Interviewer: The target is a Roadblock/LC7 domain-containing protein from an unclassified Okeania, possibly just one domain of it: MSPDTPTVLHDLTFDIQSILGAAVFDCNGLPKDYFTSAAYQDINWVQTAFQALGLRSLLISSLQLDTFQYAIVHGNEYCSIVTKQHHGYVAVIVTQRMFQLQAQPIIDWLKTIHPCLFAETSHLVKA

The starting design is a 94-residue minibinder: EIIELPGGRSAEIKRFGSKVEVIFKDGQKIEIYNFFRRESIEPWSEEKLKNLKKFLEEFIEIIEYSLKNSESLEEFFKIFSEKLDELFKKYFNQ

Backbone model:
Amino acid sequence: MSPDTPTVLHDLTFDIQSILGAAVFDCNGLPKDYFTSAAYQDINWVQTAFQALGLRSLLISSLQLDTFQYAIVHGNEYCSIVTKQHHGYVAVIVTQRMFQLQAQPIIDWLKTIHPCLFAETSHLVKA
Amino acid sequence: EIIELPGGRSAEIKRFGSKVEVIFKDGQKIEIYNFFRRESIEPWSEEKLKNLKKFLEEFIEIIEYSLKNSESLEEFFKIFSEKLDELFKKYFNQ
């Protein structure tokens, strides 16, 4: 176990299989990597997650709000979660049902996960 | 507080402490959470609401423009980022 890399896969309080896709963004909010699963191969949701990052920038500037933490983008069947990390942003997409059941554990995990762990997650495939 | 946007798209914007919700006419909802609030967190002034409506109008126009003029996700990201930077320079970087 490396002290420089959080180990989050063995201490999860939610089912990792509920993560249908993931995306990694740089510190400017531009997407770098996409990950899909057999259950959800669409990457177009990343477009809406990127819009949410732009919206947060506008709201922070316009309303003089403090530091962004995370955003939730709700669709009909799916929900994406975008979180701030030290060197950028990470996002995942889950079903609305899984979000309603396990939102906080997933958000907490996203805040700390090292993005390289997405590639090590067996049901996720880099697109 | 409810902000209506031009072009038939309307959005509600609500504040709940550190959370801001934007709810679009098509049912899409974006919840944005911040860690700290400014010490002067008060009811939004009329001037701030006017500015917010203006910026949201232009933000939606940028989304529509970027969607119309892109054929891929990467092209969308490039166009949207450029237009958003122009918006910020126009209003915040004078």
């Amino acid at each position: 176990m490396s002290p420089d890399t959080p180990t989050v896969l063995h201490d999860l309080t939610f089912d990792i299989q509920s993560i249908l896709g993931a995306a990694v963004f740089d510190c400017n909010g531009l997407p770098k990597d996409y990950f899909t699963s057999a259950a959800y191969q669409d990457i177009n949701w990343v477009q809406t997650a990127f819009q949410a990052l732009g919206l947060r920038s506008l709201l922070i500037s316009s309303l003089q709000l403090d530091t962004f933490q995370y955003a939730i983008v709700h669709g009909n069947e799916y929900c994406s979660i975008v979180t701030k990390q030290h060197h950028g942003y990470v996002a995942v997409i889950v079903t609305q049902r899984m979000f309603q059941l396990q939102a906080q554990p997933i958000i907490d995990w996203l805040k700390t996960i090292h993005p390289c762990l997405f590639a090590e997650t067996s049901h996720l495939v880099k697109a | 507080e409810i902000i209506e946007l031009p072009g038939g798209r309307s959005a509600e914007i609500k504040r709940f402490g550190s959370k801001v919700e934007v709810i679009f006419k098509d049912g899409q909802k974006i919840e944005i959470y911040n860690f700290f609030r400014r010490e002067s967190i008060e009811p939004w002034s009329e001037e701030k609401l006017k500015n917010l409506k203006k910026f949201l109008e232009e933000f939606i126009e940028i989304i529509e423009y970027s969607l119309k003029n892109s054929e891929s996700l990467e092209e969308f990201f490039k166009i949207f980022s450029e237009k958003l930077d122009e918006l910020f320079k126009k209003y915040f970087n004078q």

How does it sit?

Designer: Its fourth strand pairs with the target's strand from T67 to H74, while its helices cover the target's helical face from I43 to L63. The structures and outcomes here are a model's unverified predictions, not measurements.

Interviewer: After F to I at position 77, in the binder's second helix, how well does it bind?

Designer: Probably better than before, so this mutant becomes the parent. Isoleucine keeps target P31 and F50 but gives up Y34, V46 and Q47, while binder L73 gains target V46. The smaller side chain may let its neighbors settle closer.

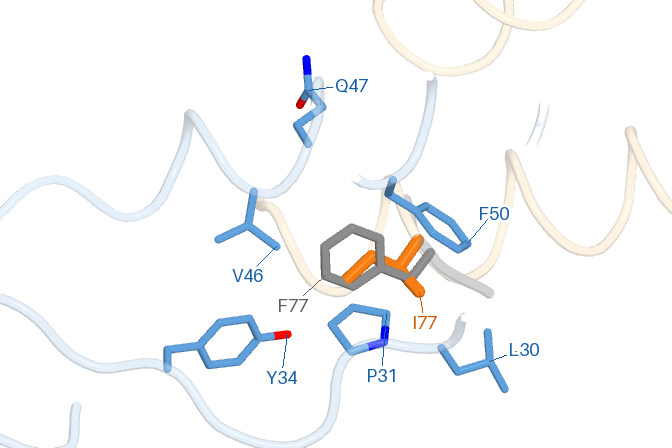
F to I at position 77 near target P31, Y34 and F50, with the old side chain gray, the new orange and the target blue. In every panel, a dashed line is a polar contact in that particular model; the text counts only contacts that most of the models share.

Interviewer: How would you rate Y to W at position 33 with L to Y at position 84?

Designer: Strongly negative for affinity, most likely. In the parent, strand residue Y33 lies against target Y70, and helix residue L84 against target G54. The mutant has no reliable placement, so contacts cannot show which larger side chain is responsible.

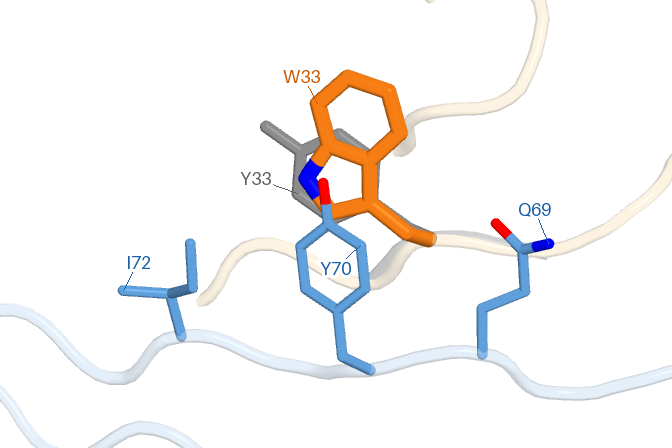
Y to W at position 33, with target Q69, Y70 and I72.

Interviewer: Does W to F at position 44 undermine what the parent does well?

Designer: Yes, predicted binding weakens. Either ring in this binder loop touches target L63, so the contacts don't explain it.

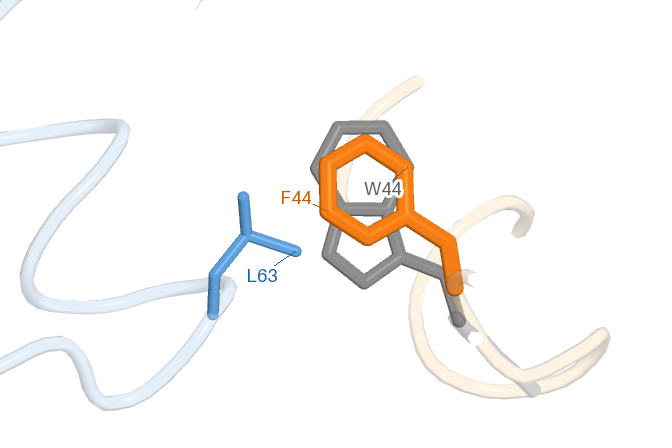
W to F at position 44, with target L63.

Interviewer: Does Q to R at position 28 with F to M at position 76 sacrifice binding strength?

Designer: Yes, a great deal is predicted to go. The loop arginine loses target V73 and only grazes other residues. Methionine, in the second helix, keeps target Q47 but loses Q51, perhaps for want of a broad ring. Binder R37 also loses its salt bridge to target D66.

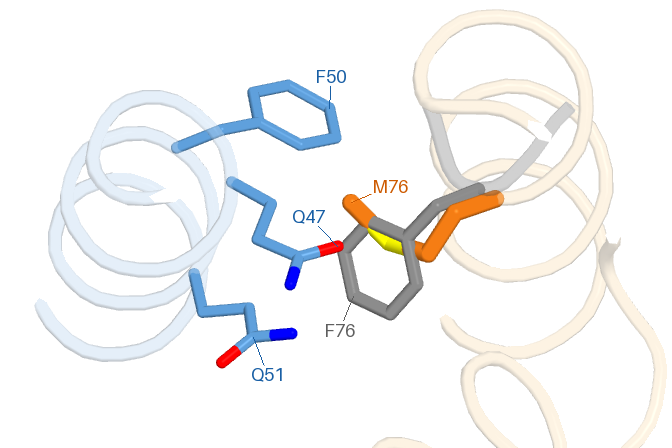
F to M at position 76, with target Q47, F50 and Q51.

Interviewer: How does L to Y at position 73 with F to W at position 92 look?

Designer: Very poor; predicted binding deteriorates sharply. These residues hold opposite ends of the second helix, L73 against target Y34, I43, V46 and Q47, and F92 against target S61 and S62. Extra bulk may crowd either site, but the mutant's placement is too uncertain to tell.

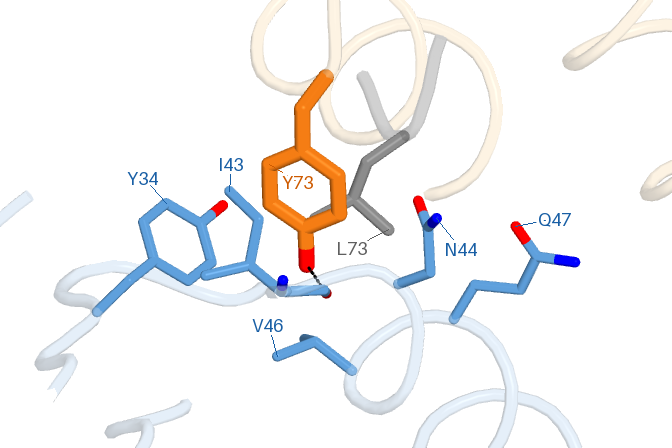
L to Y at position 73, with target Y34, I43, V46 and Q47.

Interviewer: Are F to H at position 55, F to Y at position 76 and L to F at position 84 likely to be harmful together?

Designer: No, likely beneficial, and this becomes the parent. In the first helix, H55 keeps target L58 and now hydrogen-bonds to S62. Y76 adds a hydrogen bond to target Q51, and F84 extends from target G54 to S57 and L58. Polar rings may suit these polar partners, and glycine leaves room for a ring, but no substitution can be credited alone.

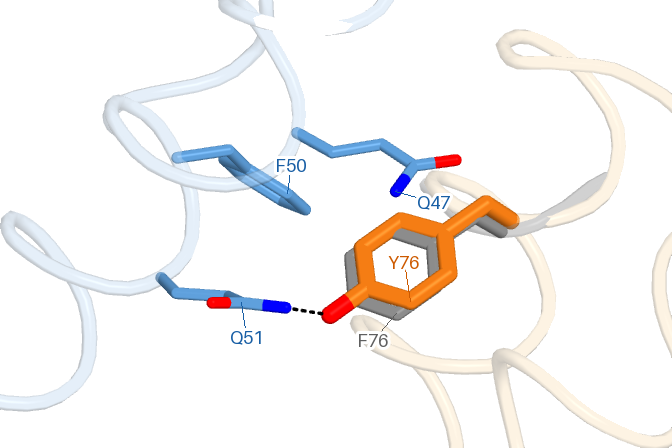
F to Y at position 76, with target Q47, F50 and Q51.

Interviewer: How well does it bind after E to D at position 31 and F to K at position 35?

Designer: Probably better, giving a new parent. Both strand positions keep their backbone pairing, and the shorter D31 still hydrogen-bonds to target H74. K35 now rests against target D66, T67 and Q69, a polar patch that may prefer lysine.

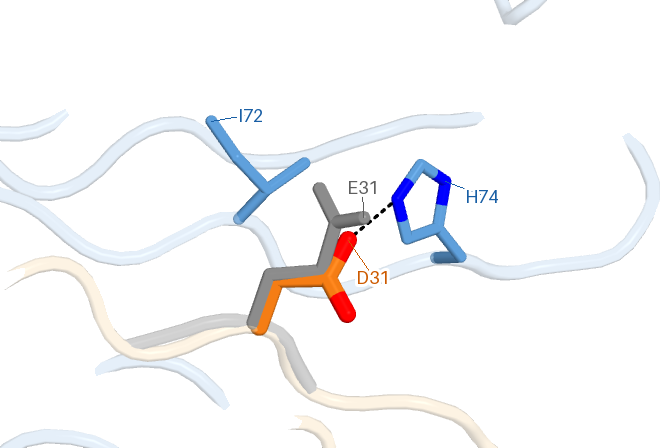
E to D at position 31, with target I72 and H74.

Interviewer: What is your rating for K to D at position 35 with F to S at position 92?

Designer: Most likely strongly negative. Aspartate gains a hydrogen bond to target Q69 but brings like charge near D66. Serine loses the ring's hold on target L58, S61 and S62. Either could be costly.

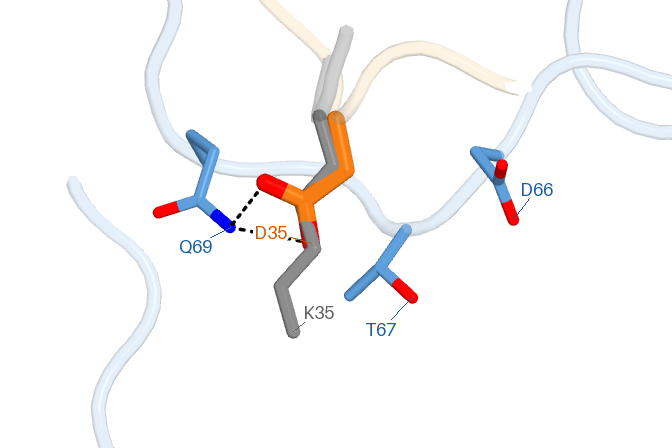
K to D at position 35, with target D66, T67 and Q69.

Interviewer: Does Y to V at position 33 with W to F at position 44 undermine the parent?

Designer: No, it builds on it in the predictions and takes its place. The strand pairing slides by two residues: position 33 leaves target Q69 and Y70 for I72, and D31 pairs with target H74. F44 touches target L65 as well as L63. That substitution fared worse alone in an earlier parent, so its value may depend on the shift, or the strand-friendly valine may supply the gain.

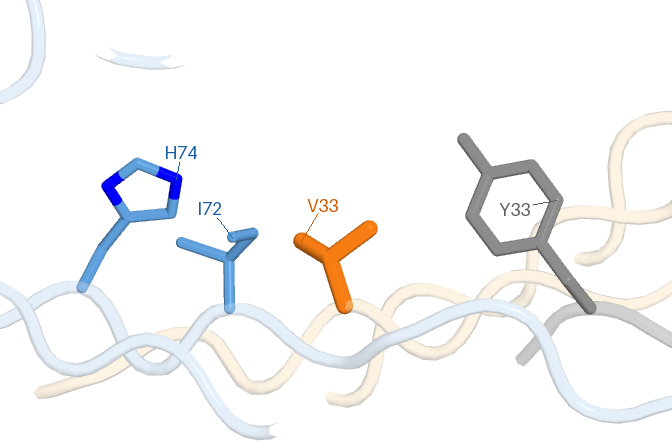
Y to V at position 33, with target I72 and H74 and the old binder laid onto the new pose.

Interviewer: Is strength sacrificed by F to W at position 59 with F to K at position 92?

Designer: Yes, heavily, by prediction. Tryptophan, in the first helix, hydrogen-bonds to the backbone of target Q51 but leaves G54, and the binder shifts. Lysine, like serine before it, finds no lasting contact where F92 covered target L58, S61 and S62.

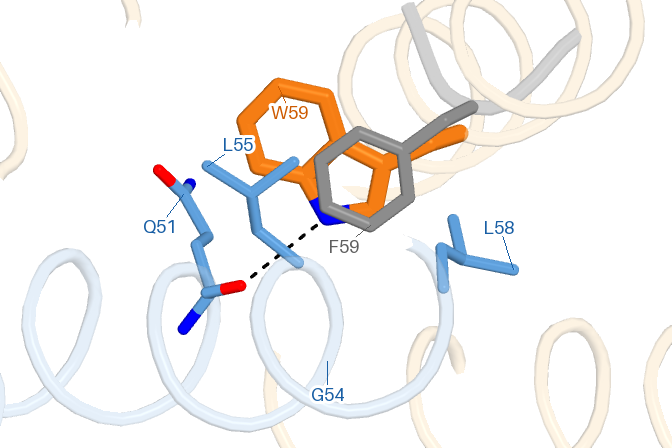
F to W at position 59, with target Q51, G54, L55 and L58.

Interviewer: How does F to M at position 88 look?

Designer: Unremarkable, with predicted binding about unchanged, so the parent stays. This second-helix position keeps target S57 and trades S61 for L58, while binder Q94 gains a hydrogen bond to target S61. A flexible nonpolar chain seems sufficient.

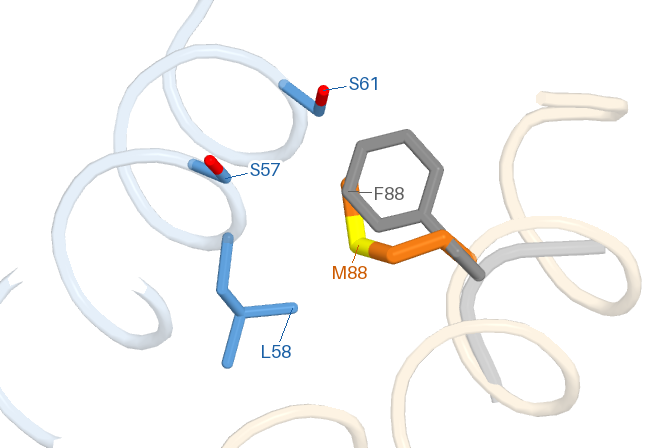
F to M at position 88, with target S57, L58 and S61.

Interviewer: Is harm likely from K to R at position 29, I to Y at position 32 and L to E at position 87?

Designer: Yes, they are likely harmful. Tyrosine leaves target T48 and V73, reaching R56, L59 and F68. The strand slips back toward its earlier pairing, with R29 opposite target H74, and E87 loses a faint touch on target L58. Undoing the slide may be the cost.

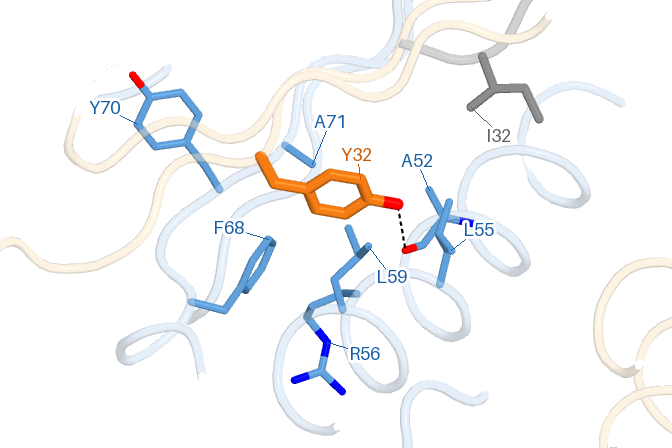
I to Y at position 32, with target A52, R56, L59 and F68 and the old binder laid onto the new pose.

Interviewer: How well does it bind with R to A at position 37 and K to Y at position 48?

Designer: Probably far less well. Y48 preserves lysine's contacts with target L63 and Q64. Alanine, however, loses the backbone pairing with target D66 and T67 and the contact with Q69, which may loosen that end of the strand.

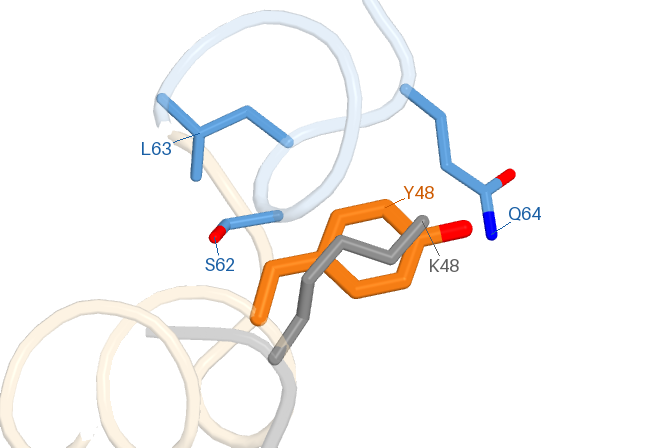
K to Y at position 48, with target S62, L63 and Q64.

Interviewer: How do you rate I to L at position 30 with L to F at position 73?

Designer: Null, most likely, so the parent stays. L30 settles against target T48, which isoleucine only brushed. F73 keeps target Y34, V46 and Q47 but loses I43. Both sites seem to tolerate these nonpolar exchanges.

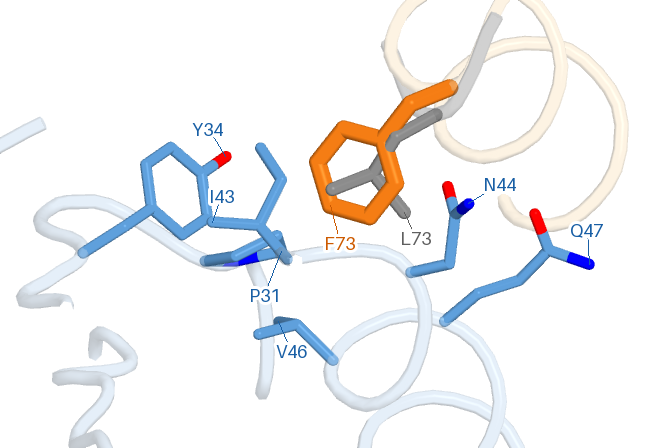
L to F at position 73, with target Y34, I43, V46 and Q47.

Interviewer: Does E to M at position 39 undermine the parent?

Designer: Yes, severely, in the predictions, leaving no dependable pose. The loop glutamate hydrogen-bonds through its backbone to target D66 despite their like charges. Removing that repulsion might seem helpful, and the contacts don't explain the result.

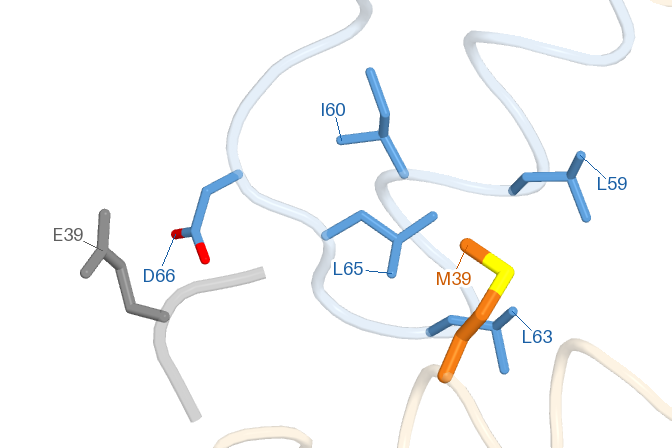
E to M at position 39, with target L63, L65 and D66 and the mutant laid onto the parent's pose.

Interviewer: Do I to L at position 32 and L to M at position 73 sacrifice strength?

Designer: Yes, the expected loss is large. Methionine keeps leucine's contacts and adds target N44. L32, though, abandons target T48, A52, L55 and V73 for R56, L59 and A71, and the strand pairing slips back, as with tyrosine. Isoleucine's branching may hold that alignment.

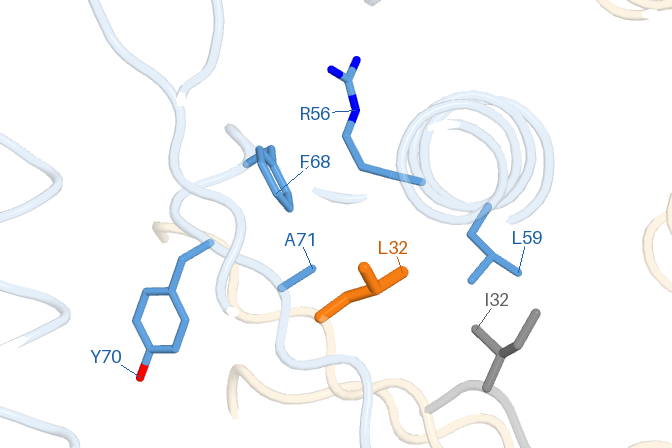
I to L at position 32, with target R56, L59 and A71 and the old binder laid onto the new pose.

Interviewer: Which design comes out best?

Designer: The parent that gained V33 and F44, also carrying D31, K35, H55, Y76, I77 and F84. It is predicted to bind far better than the start, with a confidently modelled interface: EIIELPGGRSAEIKRFGSKVEVIFKDGQKIDIVNKFRRESIEPFSEEKLKNLKKHLEEFIEIIEYSLKNSESLEEYIKIFSEKFDELFKKYFNQ

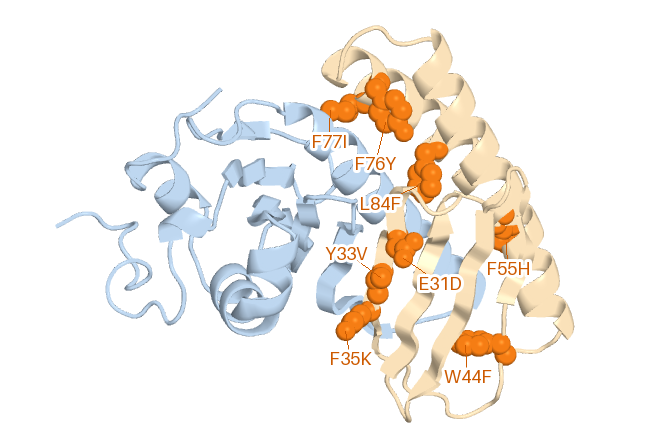
The final complex, with the target pale blue, the binder pale orange and side chains that differ from the start as orange spheres.

Interviewer: What does this target want from a binder?

Designer: The predictions favor a strand paired along target D66 to H74, with binder D31, V33, K35 and R37, and with I32 and F36 tucked against the target's helical face. Across that face they favor nonpolar side chains at binder positions 73, 77 and 88, phenylalanines at 59, 80, 84 and 92, and hydrogen-bonding rings at 55 and 76 for target S62 and Q51.

They argue against replacing binder E39 with methionine. With less certainty, since these came in combinations, they also disfavor leucine or tyrosine at 32, alanine at 37 and polar replacements for F92.